# Side-chain swaps in a minibinder against a PilZ domain-containing protein

The surface this binder covers has two parts: a helix rich in lysine and arginine, with nonpolar side chains between the charges, and a loop carrying aromatic rings. They belong to a PilZ domain-containing protein from Domibacillus.

Target sequence: MYYKRQETFRYSFSEPIPTICEVYVHKGGVKEKVQSFQSYILDLSPNGMKIASKTDIELRDEYILTCPVQLSDTLIHFTGKMIRKRYAGTSFEYGIQSDDHEELKKQIIVSLKTYSKEQMKKRRHYN

Starting binder, 63 residues: SIAEYLKTFDDDTPEGLLAFHYIENGKDPDFNAEAAKNFFDVSDEDFKIIAAESEAVLAEAAQ

Predicted complex (target, then binder):
């Protein structure tokens, strides 16, 4: 599958998915946790996600973000970098770029397709 | 209706998944229909039909 623009696909969730994200820094080759925060995943793609949180986090180049993403029966260990921040009135929205790791991207794709099948089955049973 | 439209597809097929995704995400300003076609591995021919049908269903449901 080709993306004509490398990060064009996004799956938006009608019910945002809760997650507790952890922020890490590398210092002298050692990974240290800086903080944890509650957030809600607004959309997800193989190349990134957008999350909402009431926690105000200053974007720093050295920050590495990890978020457990529960999609149906699959728990994805998402890792990436916070590249964008926007104040949205009552909360902050953060744009997260996924690490360039093929296994993570593949897991996101497979999990989103499985999630989509389950959501479609739920929707089709309404008359 | 949306439910009746979705029932015309098998949910195990790329076409069915694309149609469902289009219905659920097609009103999002950031929605990219071509990216969705590629993500669900749907042919150009099927995509044109599904996109037109989904747009019509979404427009009717908004009334």
């Amino acid at each position: 599958m080709y993306y004509k623009r490398q990060e064009t696909f996004r799956y938006s969730f009608s019910e945002p998915i809760p997650t507790i994200c952890e922020v890490y820094v590398h210092k002298g080759g050692v990974k240290e946790k800086v903080q944890s925060f509650q957030s809600y995943i607004l959309d997800l793609s193989p190349n990134g996600m957008k999350i909402a949180s009431k926690t105000d986090i200053e974007l720093r180049d050295e920050y590495i973000l990890t978020c457990p993403v529960q999609l149906s029966d699959t728990l994805i260990h998402f890792t990436g970098k916070m590249i964008r921040k926007r104040y949205a009135g009552t909360s902050f929205e953060y744009g997260i770029q996924s690490d360039d790791h093929e296994e993570l991207k593949k897991q996101i794709i497979v999990s989103l397709k499985t999630y989509s099948k389950e959501q479609m089955k739920k929707r089709r049973h309404y008359n | 209706s949306i439910a009746e439209y979705l029932k015309t597809f098998d949910d195990d097929t790329p076409e069915g998944l694309l149609a469902f995704h289009y219905i659920e995400n097609g009103k999002d300003p950031d929605f990219n229909a071509e990216a969705a076609k590629n993500f669900f591995d749907v042919s150009d021919e099927d995509f044109k039909i599904i996109a037109a049908e989904s747009e019509a269903v979404l427009a009717e449901a908004a009334q």

All structures and binding effects here are computed, and confirming them would take experiments. Each variant is compared with the reference, the best design so far, and its swaps carry forward only if it becomes the new reference.

## D11P

Binder loop residue Asp11 forms a salt bridge with target Arg124. What happens with proline in its place?

Prediction: Binding is improved, and this variant becomes the reference. Pro11 lies against target Met120, Lys121 and Arg124. Nonpolar contact and a stiffer loop may outweigh losing both the salt bridge and binder Lys7's hydrogen bond to target Asn127.

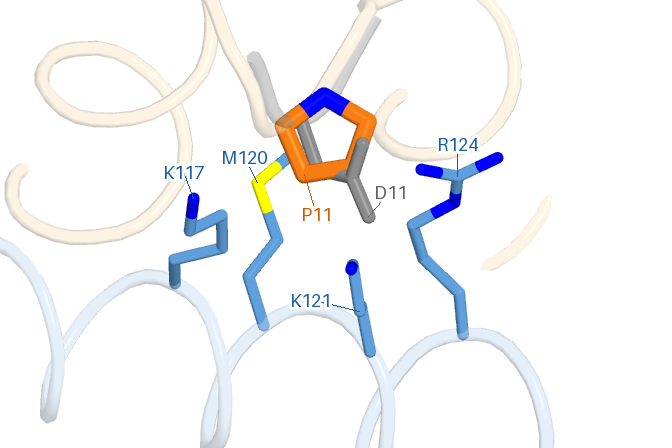
D11P, with the old side chain gray, the new one orange, and target Lys117, Met120, Lys121 and Arg124 blue. Only one of the repeated predictions is pictured each time, with dashes for its possible hydrogen bonds; the discussion ignores those that don't recur across predictions.

## N25Q

Asn25, in the binder's second helix, only grazes target Ser12. Does a longer amide matter?

Prediction: Binding is essentially unchanged. Gln25 hydrogen-bonds to Ser12's backbone and side chain, but these bonds may merely replace ones to water.

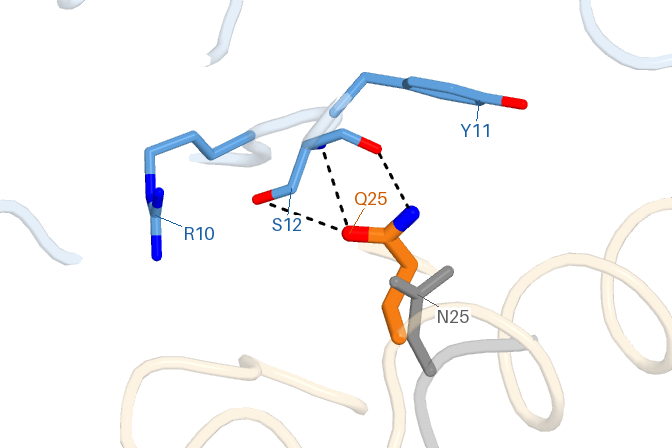
N25Q beside target Arg10, Tyr11 and Ser12.

## F20L

Phe20, in the same helix, rests against target Gln119, Met120 and Arg123. How does leucine compare?

Prediction: A large predicted loss. Leucine reaches the same residues, so the ring's broader, flatter surface is probably what counts.

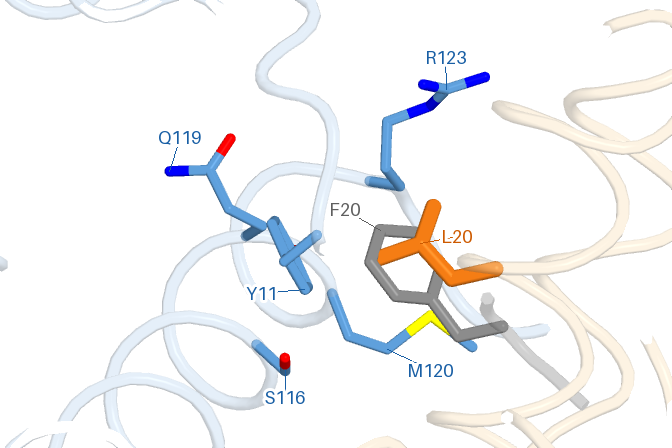
F20L with target Gln119, Met120 and Arg123.

## P11Q

Binder Pro11 contacts target Met120, Lys121 and Arg124. What does glutamine do here?

Prediction: The swap is expected to hurt. Gln11 only skims those residues, suggesting that a compact ring fits better than a flexible polar chain.

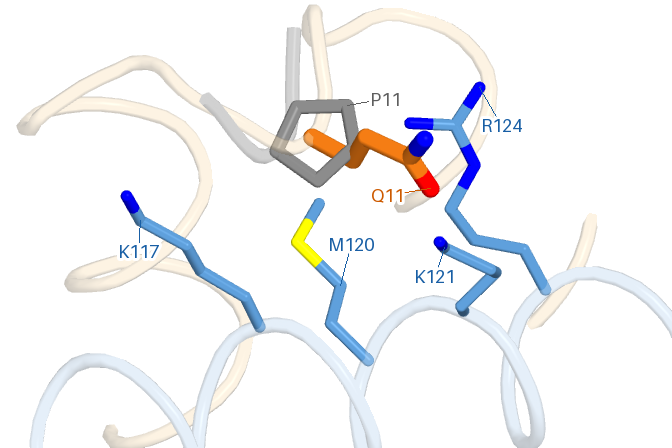
P11Q near target Met120, Lys121 and Arg124.

## N38D

Asn38, in the binder's third helix, makes no lasting target contact. Does a negative charge change anything?

Prediction: The variant scores about the same. Asp38 also finds no steady partner, which likely leaves its charge little to do.

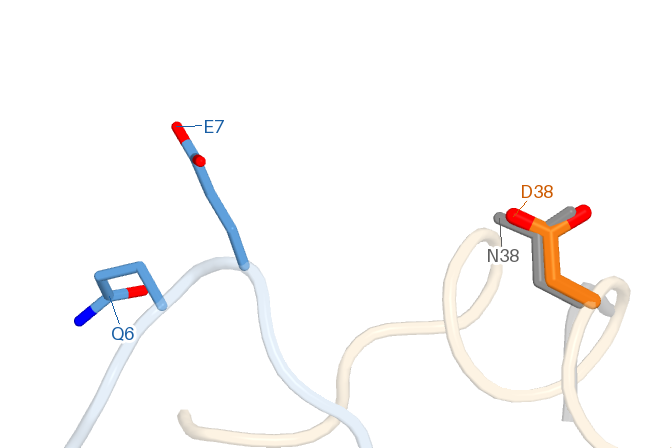
N38D with target Gln6 and Glu7.

## F20A

What if binder Phe20, spanning target Gln119, Met120 and Arg123, becomes alanine?

Prediction: Binding is sharply reduced. Ala20 retains only Met120, and binder Pro11 loses target Arg124. A methyl group probably leaves much of the ring's space empty.

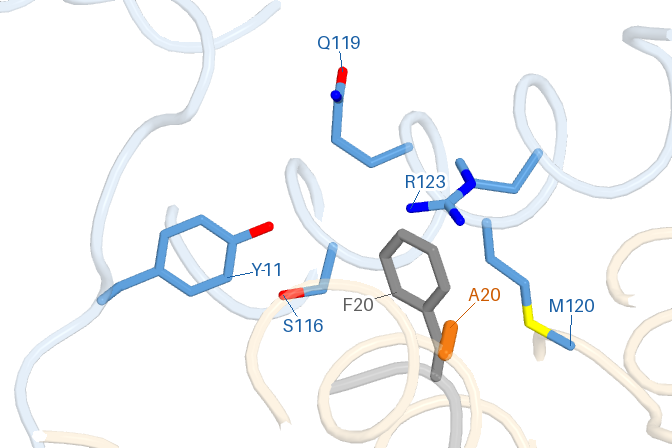
F20A facing target Gln119, Met120 and Arg123.

## L6R

In the reference, Leu6 of the binder's first helix leans on target Arg124. How does arginine fare?

Prediction: It is inferior by the score. Arg6 lies against target Arg123, bringing positive charges together, so repulsion is a likely cause.

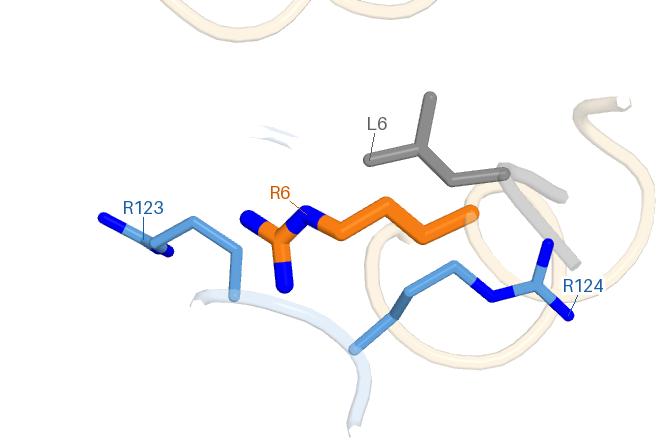
L6R beside target Arg123 and Arg124.

## E24D + F40I

Glu24, in the binder's second helix, forms a salt bridge with target Arg123, while Phe40, in the third, touches target Phe9 and Lys113. What if they become aspartate and isoleucine?

Prediction: A large predicted loss. The binder cannot be placed reliably, so its new contacts are unknown. Shorter reach or the missing ring could be responsible, but neither swap is isolated.

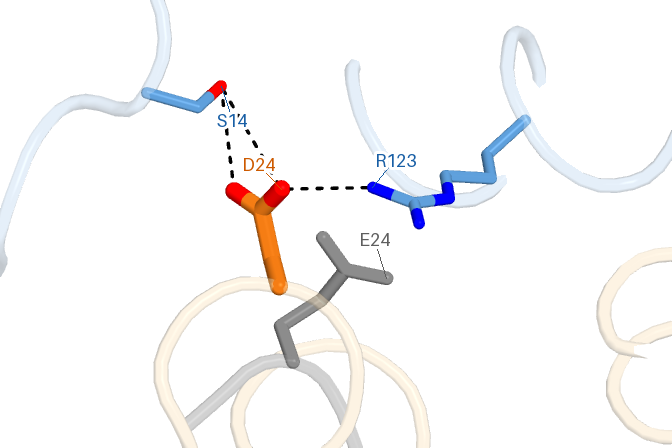
E24D with target Ser14 and Arg123.

## G16N

Gly16, in the binder's second helix, just brushes target Met120. What follows from giving it an asparagine side chain?

Prediction: This is expected to hurt badly. Asn16 still hardly meets Met120, while binder Pro11 loses target Arg124 and binder Phe40 loses target Lys113. The added bulk may disturb the fit.

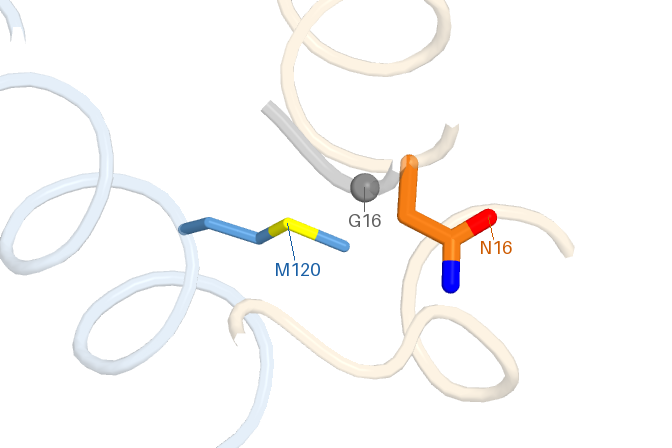
G16N near target Met120.

## L17S

Next door, binder Leu17 sits against target Ser116 and Lys117. How does a small polar serine compare?

Prediction: Binding is greatly reduced. Ser17 makes only glancing contact with target Ser116 and Met120, probably giving up the nonpolar surface that leucine buried.

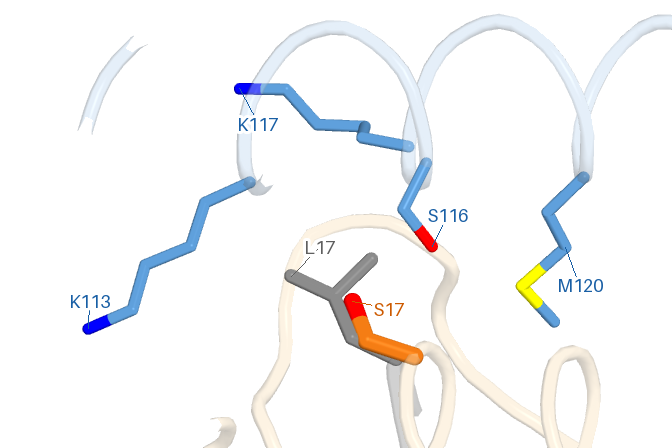
L17S with target Ser116, Lys117 and Met120.

## G16S

Binder Gly16 lies at the edge of target Met120. What about serine here?

Prediction: There is no clear change. Ser16 remains marginal to Met120. The position may have room for a very small side chain, though not for asparagine.

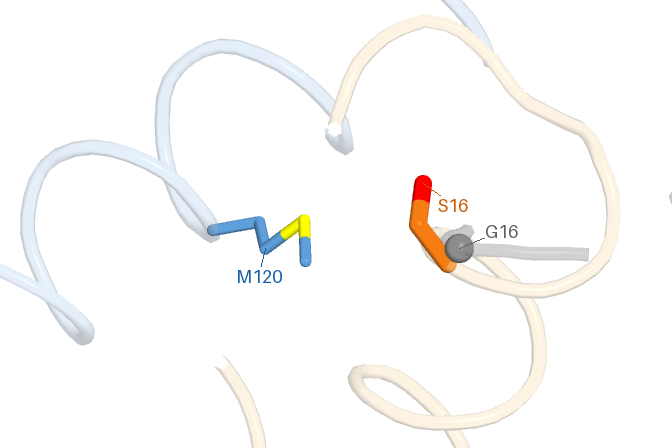
G16S near target Met120.

## D12W + E34I

Binder loop residue Asp12 pairs with target Lys117, while Glu34, in the third helix, has no steady target partner. What do tryptophan and isoleucine bring?

Prediction: The variant is far inferior by the score, and its position on the target is uncertain. Removing a salt bridge and negative charge opposite a basic helix could explain this, but the swaps cannot be judged separately.

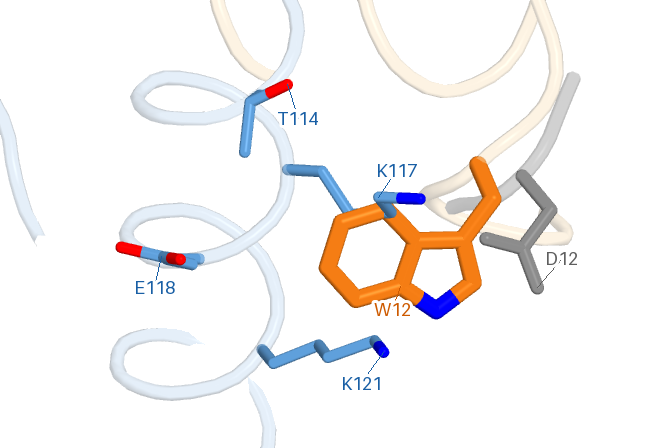
D12W, laid onto the earlier design's pose, with target Thr114, Lys117, Glu118 and Lys121.

## S54A

Ser54, in the binder's fourth helix, sits away from the target. Does alanine make a difference?

Prediction: Binding is effectively unchanged, presumably because Ala54 is also outside the interface.

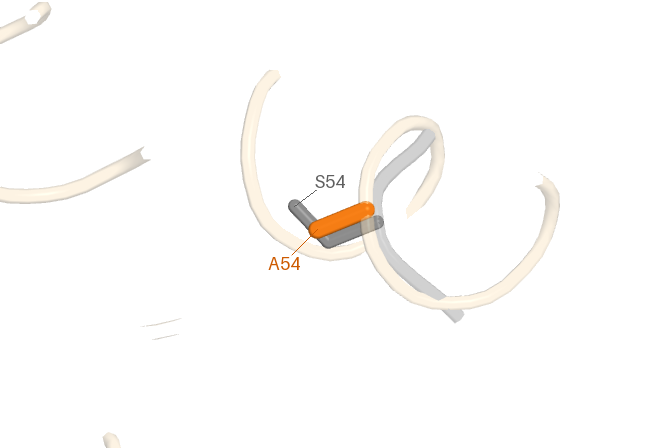
S54A, with no target residue close enough to draw.

## F9Y + D41E

In the binder's loops, Phe9 hydrogen-bonds through its backbone to target Arg124, and Asp41 forms a salt bridge with target Lys113. What happens with tyrosine and glutamate?

Prediction: A predicted gain, and both swaps join the reference. Tyr9 loses the hydrogen bond and only grazes target Met120 and Arg124, while Glu41 keeps the salt bridge. These contacts do not explain the gain, and neither swap can take sole credit.

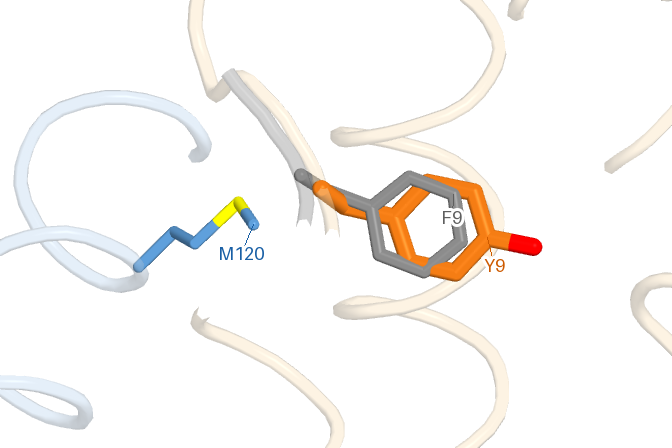
F9Y beside target Met120.

## E24P

Binder Glu24 pairs with target Arg123. How does proline do at this helical position?

Prediction: Binding is strongly reduced. Pro24 has no lasting target contact and, lacking a backbone amide hydrogen, probably disrupts the helix too.

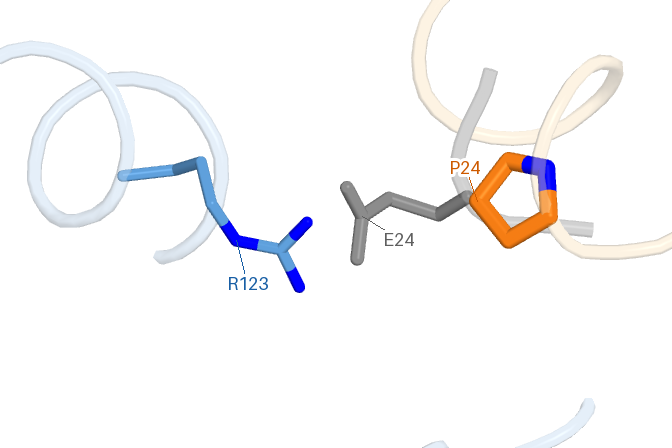
E24P with target Arg123.

## E24Q

What if binder Glu24, the salt-bridge partner of target Arg123, becomes neutral glutamine?

Prediction: The variant is about level with the reference. Gln24 hydrogen-bonds to Arg123, suggesting that a polar contact from an intact helix is enough, even without the charge.

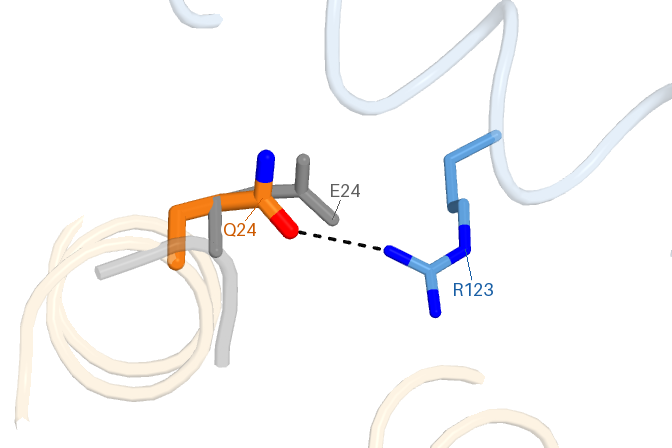
E24Q with target Arg123.

## H21V

His21, in the binder's second helix, lies against target Phe9 and Tyr11. How does valine compare?

Prediction: It is superior by the score and becomes the reference. Val21 touches the same rings, and a small nonpolar group may let the helix settle better. Consistent with that, binder Phe20 gains target Ser116, and binder Asn25 hydrogen-bonds to the backbone of target Ser12.

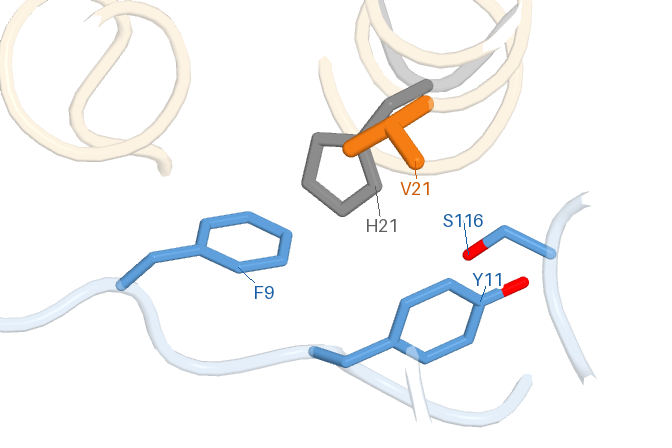
H21V among target Phe9, Tyr11 and Ser116.

## F9Y + D11P + H21V + D41E

The best design overall carries these four swaps. Its predicted binding is much improved over the start, and its interface is modelled with confidence.

Final sequence: SIAEYLKTYDPDTPEGLLAFVYIENGKDPDFNAEAAKNFFEVSDEDFKIIAAESEAVLAEAAQ

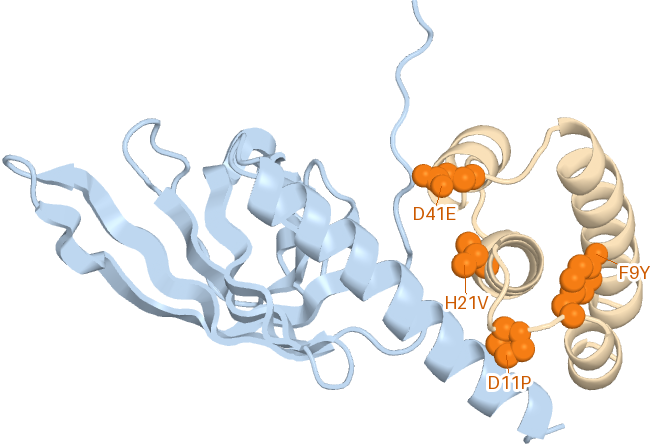
The final complex, target pale blue and binder pale orange, with side chains that differ from the start as orange spheres.

## What this target wants

The predictions favor a nonpolar center. Against the target helix from Ser116 to Arg123, the binder does best with Leu17's hydrophobic bulk and Phe20's ring, with compact Pro11 alongside. At target Phe9 and Tyr11, binder Val21 is preferred to histidine. Binder Ala35, Ala36, Phe39 and Phe40 also cover target Phe9, though none is tested alone.

Around this center, the models favor acidic or neutral polar partners for the target's basic residues, such as binder Asp12 facing Lys117, and glutamate or glutamine at binder position 24 near Arg123.

They argue against arginine at binder position 6, glutamine at 11, asparagine at 16, smaller side chains at 17 or 20, and proline at 24. Extra hydrogen bonds at the rim do not guarantee a predicted gain.